# Antibody recognition of a Micromonospora anti-sigma factor antagonist

The target was an anti-sigma factor antagonist from Micromonospora: MQLPTPGEGSGRVVLAPVGDLDIATVPGLERTLDEALGRVGLLEIVVDLSAVTFLDSTAVAALLRGAAEAVGRGATLRLIDPQPVVSRVLRITAVGRLLGLPDDHGDRPPGVADPAPWRR

The starting antibody Fv, numbered sequentially along each chain, was: VH: QVQLVQSGAEVKKPGASVKVSCKASGYTFTFYFMHWVRQAPGQGLEWMGYILPLDDYTSYHQNFKDRVTMTRDTSISTAYMELSRLRSDDTAVYYCARFNFIQGKVYAFDIWGQGTTVTVSS VL: DIVMSQSPSSLSASVGDRVTITCKSSQSILIENLGKNALAWYQQKPGKSPKLLIYWADKLESGVPDRFSGSGSGTDFTLTISSLQPEDFATYYCQQLHGTYTFGQGTKLEIK

Predicted structure:
């Protein structure tokens, strides 16, 4: 999937992948992340999950690596707007909190999550 | 509660390899980058690389890239660092450390293992 | 690699003294959309692993006494101990986490 890259100098790049994010589709996600990370003046990558129907561990790893690489460029990466099934997986694993999603039970400290709640 | 427990001290000869373990407890092992840092006697801290346990992704500092291998076993929440072709100047304490990078909160190596002394001598 | 230079390499001080340790980065370590510097301070006592004191250059880690504080402007950062205690004699390290995760060479704080 290709996202419009703003030419307006905002420093914010929004990625909006569609459908399942899994081992078959993650290379496309990685290419769009690499394009965003190469942008001059990058300040933030926002990954809009509103059209994402499934998210497996391969995709989560790509997002975590993207977040780490963004810091090396003086930027950050965060997730927004997951659909309910994806939101539950991200919440149970605590990955959502690592990547900027609000905790719906925000006062509760993070607990031990199931090791592989998204495995099939 | 949250802790990293490393394997015991090692004495090796030049040319050998060493594999240090780091067992995590009290947090979700797979989602946090695990870093390795060493400290030669009387010297400062030297970053070696990291692993993401979720998918076995690694990144090594150029000085170690040809000799280090970082792995993990998620079933026992344990990370490993193996350094091959040891030299006397590899004598050091080797640490594992968790990188906590939750945005807007802690951003640091917040939990360290106790260290593993590796001595390389002929 | 971003080079982190600490000063002084060692110092002697008495209990109750105010101590300042500096750390300079070879380039910016600012995360611009957060307005925060990716810099941490660690304390290490002989035979022990490092202990986190400060993150984001000026945020105190939980459980660390409030006599410790951090600050920074541009590429220059400081760690301050406002009233030195006997348990504060240690080696102190800064670290950048902007990329390659390099440490300063350390500052050894000794009792006078």
């Amino acid at each position: 999937m290709q996202l419009p890259t703003p030419g307006e100098g905002s420093g914010r790049v929004v990625l909006a992948p569609v459908g399942d994010l899994d081992i078959a589709t993650v290379p496309g996600l990685e290419r769009t992340l690499d394009e965003a990370l190469g942008r001059v003046g990058l300040l933030e990558i926002v990954v809009d999950l509103s059209a994402v129907t499934f998210l497996d561990s391969t995709a989560v790893a790509a997002l975590l690596r993207g977040a780490a690489e963004a810091v090396g460029r003086g930027a950050t990466l965060r997730l927004i707007d997951p659909q309910p099934v994806v939101s539950r997986v991200l919440r149970i694993t605590a990955v959502g909190r690592l990547l900027g999603l609000p905790d719906d039970h925000g006062d509760r400290p993070p607990g031990v999550a199931d090791p592989a709640p998204w495995r099939r | 509660q949250v802790q990293l427990v490393q394997s015991g001290a090692e004495v090796k000869k030049p040319g050998a390899s060493v594999k240090v373990s780091c067992k995590a407890s009290g947090y979700t092992f797979t989602f946090y980058f695990m870093h390795w840092v060493r400290q030669a006697p009387g010297q400062g801290l030297e970053w070696m690389g990291y692993i993401l346990p979720l998918d076995d992704y690694t990144s090594y500092h150029q000085n170690f890239k040809d000799r280090v291998t970082m792995t993990r076993d998620t079933s026992i929440s344990t990370a490993y660092m193996e350094l091959s072709r040891l030299r006397s100047d590899d004598t050091a304490v080797y640490y594992c450390a968790r990188f906590n990078f939750i945005q807007g909160k802690v951003y640091a190596f917040d939990i360290w293992g106790q260290g593993t002394t590796v001595t390389v001598s002929s | 690699d971003i080079v982190m230079s600490q000063s002084p390499s060692s110092l002697s001080a008495s209990v109750g003294d105010r101590v300042t340790i500096t750390c300079k980065s070879s380039q910016s370590i600012l995360i611009e959309n957060l307005g925060k510097n990716a810099l941490a301070w660690y304390q290490q006592k002989p035979g022990k692993s490092p202990k986190l004191l400060i993150y984001w250059a000026d945020k105190l880690e939980s459980g660390v006494p409030d006599r410790f504080s951090g600050s920074g402007s541009g590429t220059d950062f400081t760690l301050t101990i406002s009233s030195l205690q006997p348990e504060d004699f240690a080696t102190y390290y800064c670290q950048q986490l902007h990329g390659t995760y390099t440490f300063g060479q350390g500052t050894k704080l000794e009792i006078k």

All structures and effects on binding described here were computed, and none was measured by experiment.

## The CDR3 loops and their neighbours

The first candidate carried VH F101->Y, adding a hydroxyl to a CDR-H3 ring that grazed target L64, A67, L98 and L99. It was predicted to be a far poorer binder than the starting design, which remained the working design. No reliable pose emerged, but these nonpolar surroundings probably offered the hydroxyl no partner.

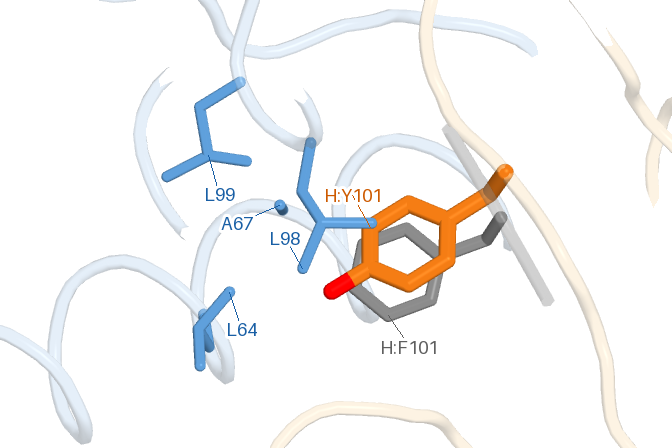
VH F101->Y beside target L64, A67, L98 and L99, with the old side chain gray, the new one orange and target residues blue. These views use one predicted model apiece and draw its polar contacts as dashes; the text follows the consensus of the predictions, so the two can differ.

In VH F33->Q/Q103->F, the original CDR-H1 phenylalanine lay against target L64 and A68, and the CDR-H3 glutamine hydrogen-bonded to the backbone of target L77. The pair amounted to a large loss in predicted binding. The complex could not be modelled with confidence, and losing either the nonpolar contact or the hydrogen bond could have been responsible.

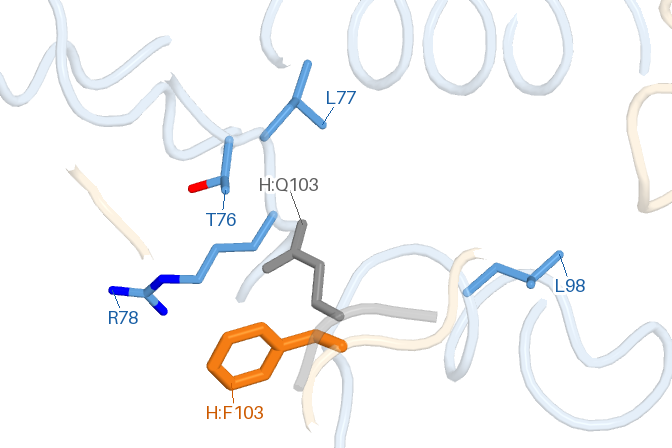
VH Q103->F, overlaid on the working design's pose, with target T76, L77, R78 and L98.

VL L97->R placed a charge at a CDR-L3 position that only brushed target V71. This candidate was predicted to be comparable to the working design and was not kept. Arginine made the same glancing contact, suggesting that the interface depended little on this side chain.

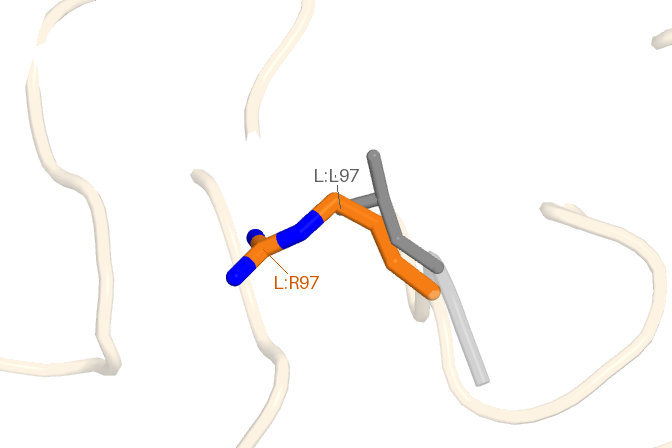
VL L97->R, with no target residue near enough to be drawn.

## CDR-H2 and the backbone contacts

VH D55->E/VL H98->Y altered two polar contacts. The CDR-H2 aspartate touched target A61 and formed a salt bridge with target R65, while the CDR-L3 histidine rested on target G74 and hydrogen-bonded to its backbone. The edits were predicted to reduce binding sharply, and no dependable pose resulted. Glutamate keeps the charge but reaches farther, and tyrosine is larger than histidine, so either might have misaligned a polar contact.

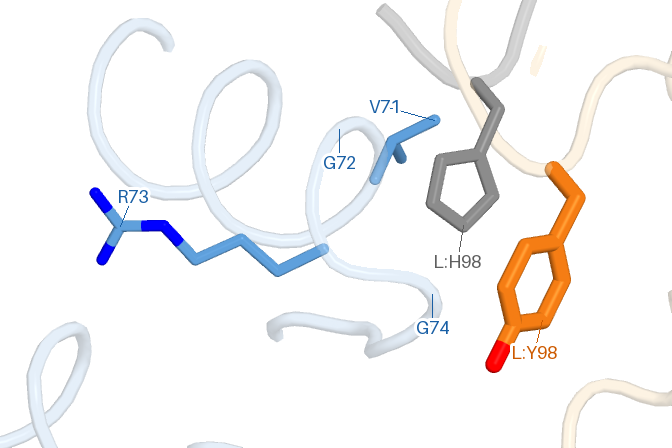
VL H98->Y beside target V71, G72, R73 and G74.

VH Q103->D shortened and charged the CDR-H3 side chain that bonded to the backbone of target L77. The computed verdict on binding was a loss. The pose was uncertain, but aspartate, like the earlier phenylalanine, lacks the amide that probably suited this backbone contact.

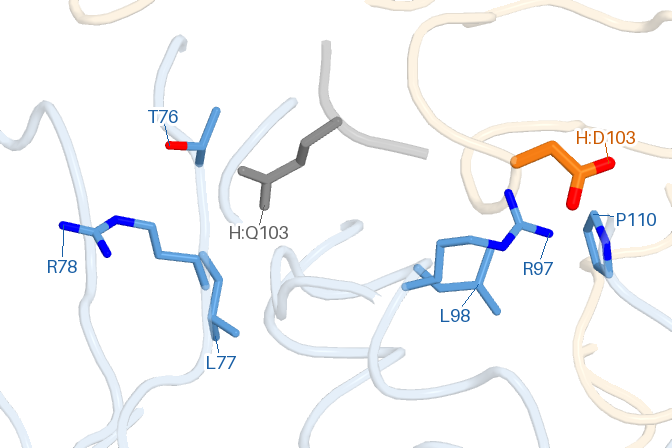
VH Q103->D, overlaid on the working design's pose, near target T76, L77, R78, R97 and L98.

VH D55->E/VL H98->N again changed the partners of target R65 and G74, this time with a small amide replacing histidine. Modelling indicated a far poorer binder than the working design, with no trustworthy pose. The glutamate shared by both pairs was a plausible cause, although it was never tested alone.

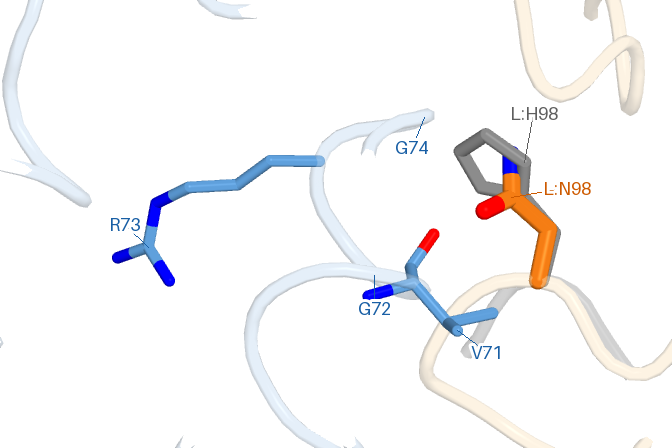
VL H98->N, overlaid on the working design's pose, with target V71 through G74.

## Side-chain packing across the loops

VH Y57->V/I102->N replaced a CDR-H2 tyrosine lying against target R65 and a CDR-H3 isoleucine lying against target R97 and L98. Together they represented a loss for predicted binding. The geometry was unresolved, but a shorter valine and a polar asparagine may each have covered less of the target's long side chains.

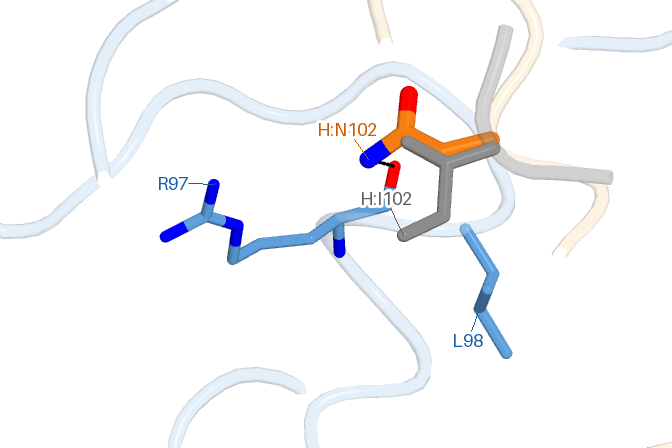
VH I102->N beside target R97 and L98.

VH F33->L/L54->Y removed a CDR-H1 ring from target L64 and A68 and introduced one where a CDR-H2 leucine met target V60 and A61. The candidate was modelled as comparable to the working design, which stayed unchanged. VH L33 retained only target A68, while VH Y54 kept its predecessor's contacts and also reached target L64. One position may have compensated for the other, amid mixed gains and losses elsewhere.

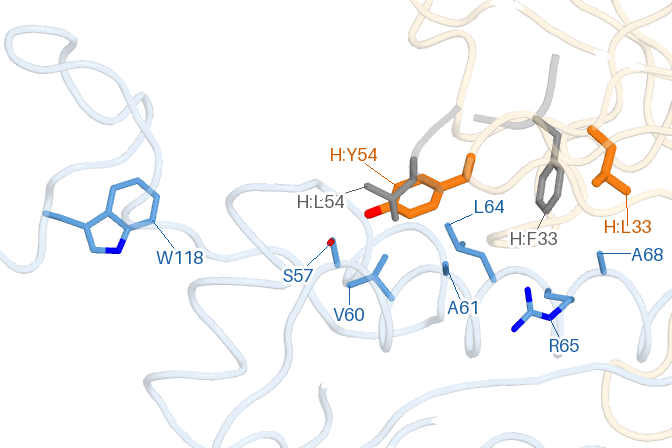
VH F33->L/L54->Y with target V60, A61, L64, R65 and A68.

VH F33->N/VL H98->D put small polar residues in place of the phenylalanine on target L64 and A68 and the histidine on target G74. The prediction was greatly reduced binding, without a credible pose. Both amides tried at VH position 33 had now accompanied large losses, whereas leucine had not. That suggested a need for nonpolar character, though every comparison involved a second edit.

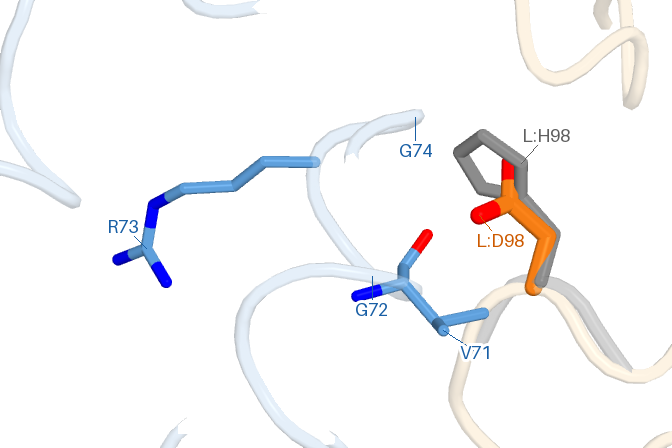
VL H98->D, overlaid on the working design's pose, with target V71 through G74.

VH I102->L moved the branch point of the CDR-H3 side chain against target R97 and L98. The computed effect on binding was a loss, and no reliable structure explained it. Since the two residues are isomers, shape probably mattered beyond hydrophobicity alone.

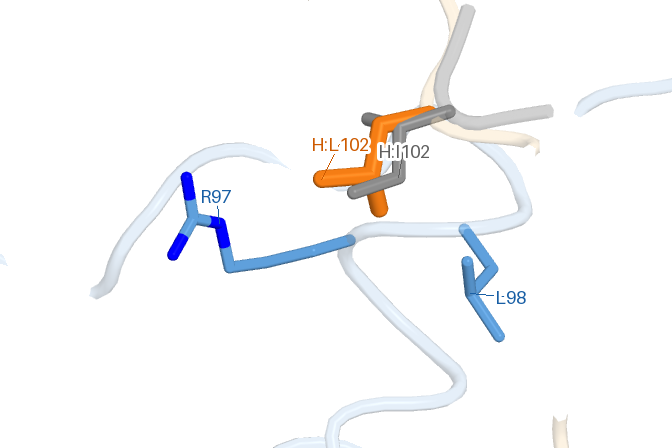
VH I102->L beside target R97 and L98.

VH Y57->M/VL L30->Y exchanged the ring on target R65 for a flexible chain and enlarged a CDR-L1 residue that skimmed target G74. This was predicted to be a far poorer binder than the working design, and its placement was uncertain. Both replacements of VH Y57 had accompanied losses, consistent with a useful ring against arginine, but crowding in CDR-L1 was also possible.

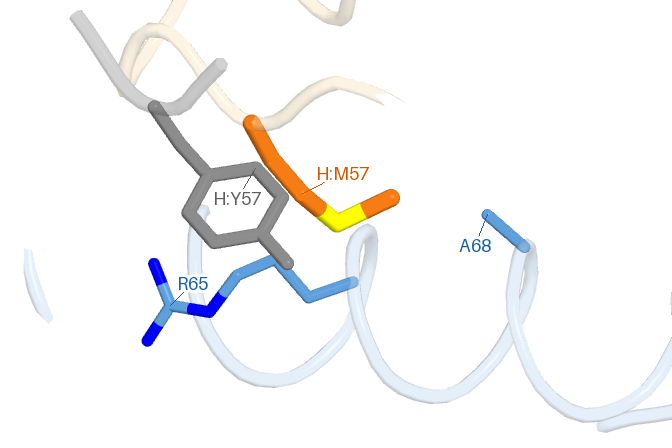
VH Y57->M beside target R65 and A68.

## The base of CDR-H3 and the target loop facing CDR-L3

VH F99->L/VL H98->K changed a CDR-H3 residue with no persistent target contact, together with the histidine bonded to target G74. The result was a large gain in predicted binding, and this candidate became the working design. VL K98 lay against target G72 and G74, and a backbone-to-backbone hydrogen bond with target G72 replaced the earlier bond. VH L54 also reached target S57, while VH I102 lost contact with target L98. Because the new bond did not use lysine's charge, a shift in loop seating seemed a plausible explanation, and either edit could have produced it.

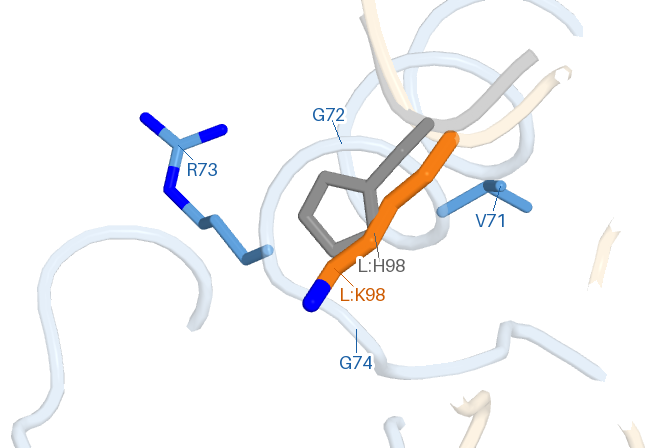
VL H98->K beside target V71, G72, R73 and G74.

## The CDR1 loops at the rim

VH T28->A/T30->S trimmed two CDR-H1 threonines, the first grazing target T93 and the second lacking a lasting contact. The candidate was predicted to bind more strongly than the working design and replaced it. VH A28 lightly touched target T93 and V112, VH S30 hydrogen-bonded to target D114 through both backbone and side chain, and VH F31 gained contact with target V60. The smaller residues may together have let the loop settle closer.

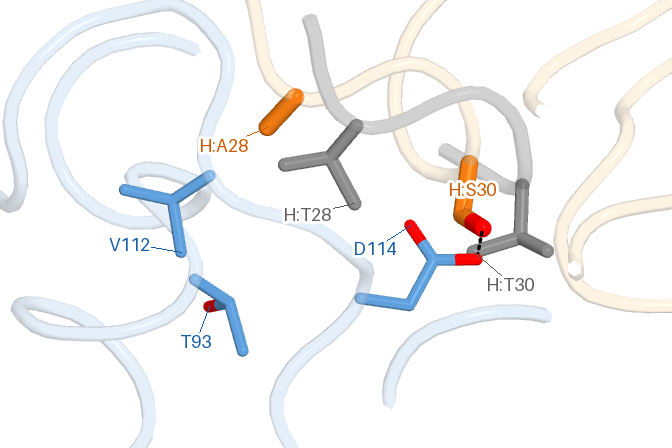
VH T28->A/T30->S with target T93, V112 and D114.

VH G26->H added a side chain at a CDR-H1 position with no regular target contact. It was predicted to leave binding essentially unchanged and was not retained. Histidine likewise found no steady partner, probably because it lay outside the contact area.

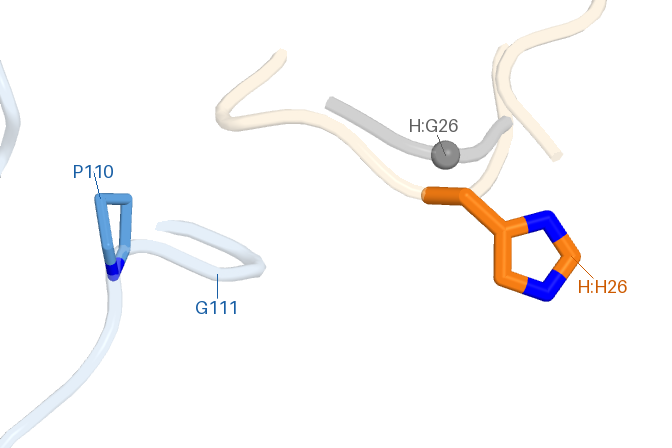
VH G26->H near target P110 and G111.

VH G26->Y/VL N33->S changed the same glycine and shortened a CDR-L1 asparagine that touched target L43 and E44 and hydrogen-bonded to target T76. The computed verdict was no appreciable change in binding, so the working design stood. VH Y26 merely brushed target G111 and V112. VL S33 kept the contacts with target L43 and T76, lost target E44 and added a bond to the backbone of target L43, apparently an even exchange.

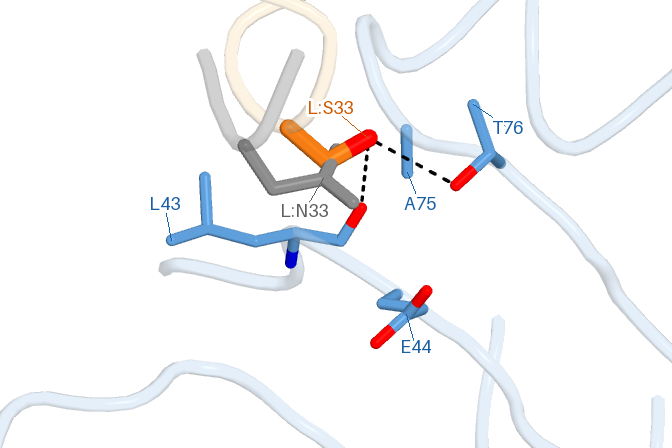
VL N33->S with target L43, E44, A75 and T76.

## The target's helical face

VH F31->V/L52->Y shrank a CDR-H1 residue nestled among target V60, L64, T93, V95, P115 and W118, and enlarged a CDR-H2 residue on target A61 and L64. Modelling made this a far poorer binder than the working design and gave no dependable pose. Valine may have underfilled the hydrophobic site, or tyrosine may have crowded the helix.

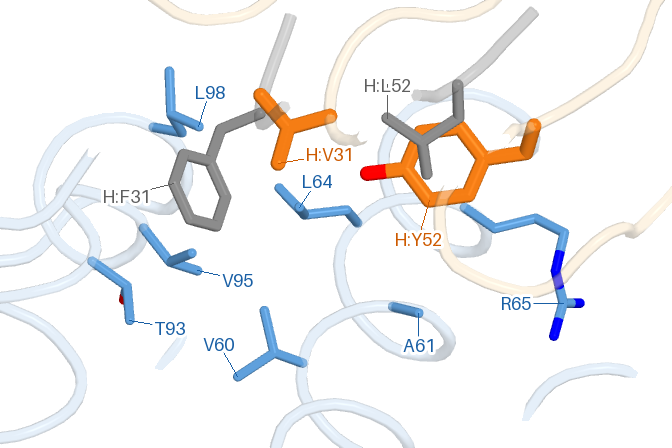
VH F31->V/L52->Y with target V60, A61, L64, T93 and V95.

VH Y107->L replaced a CDR-H3 ring resting on target V71 with a smaller aliphatic group. The edit was a gain for predicted binding and was carried forward. Leucine itself scarcely reached target V71, but VH F101 now met target A68, VH Q103 met target T76, and VL I31 met target V71. Removing bulk probably allowed these neighbours to approach more closely.

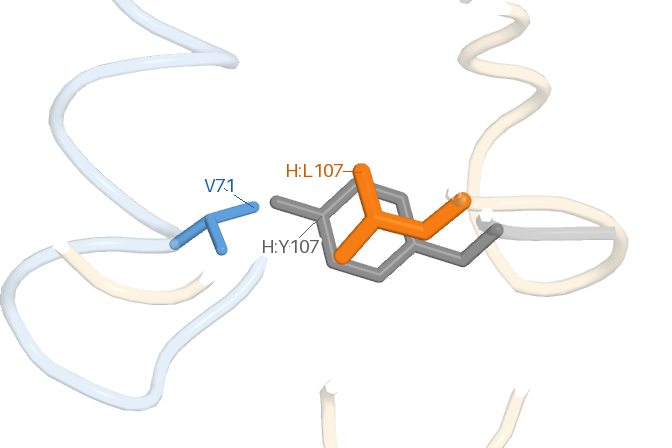
VH Y107->L beside target V71.

## The assembled interface

The best design overall combined VH T28->A/T30->S/F99->L/Y107->L with VL H98->K and was predicted to bind far better than the start. Its sequence was: VH: QVQLVQSGAEVKKPGASVKVSCKASGYAFSFYFMHWVRQAPGQGLEWMGYILPLDDYTSYHQNFKDRVTMTRDTSISTAYMELSRLRSDDTAVYYCARLNFIQGKVLAFDIWGQGTTVTVSS VL: DIVMSQSPSSLSASVGDRVTITCKSSQSILIENLGKNALAWYQQKPGKSPKLLIYWADKLESGVPDRFSGSGSGTDFTLTISSLQPEDFATYYCQQLKGTYTFGQGTKLEIK

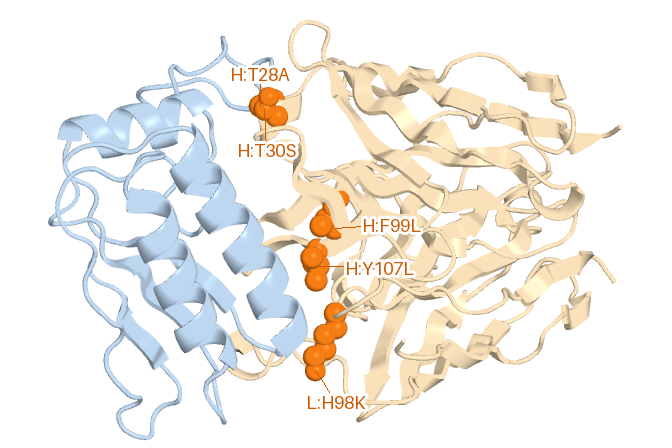
The final complex, with the target pale blue, the binder pale orange and side chains differing from the start as orange spheres.

The predictions favoured nonpolar coverage of the target's helices. VH F31 sat among target V60, L64, T93, V95 and W118, while VH F33, L52, L54 and F101 lined the helix from target S57 to V71. VH I102 again touched both target R97 and L98, where isoleucine was preferred to leucine. Target R65 was met by the negative charge of VH D55 and the ring of VH Y57.

The favoured polar contacts largely involved the target's backbone: VH Q103 bonded to target L77 and L98, VL E32 to target G74, and VL K98 to target G72. Either asparagine or serine at VL position 33 could bond to target T76. Less bulk was favoured at VH position 107 and, within paired edits, at VH positions 28, 30 and 99, the last alongside lysine at VL position 98.

The predictions argued most directly against a hydroxyl on VH F101, altered branching at VH I102 and aspartate in place of VH Q103. Less certainly, because the edits came in pairs, they discouraged shrinking VH F31, making VH F33 polar, enlarging VH L52, lengthening VH D55 or removing the ring of VH Y57.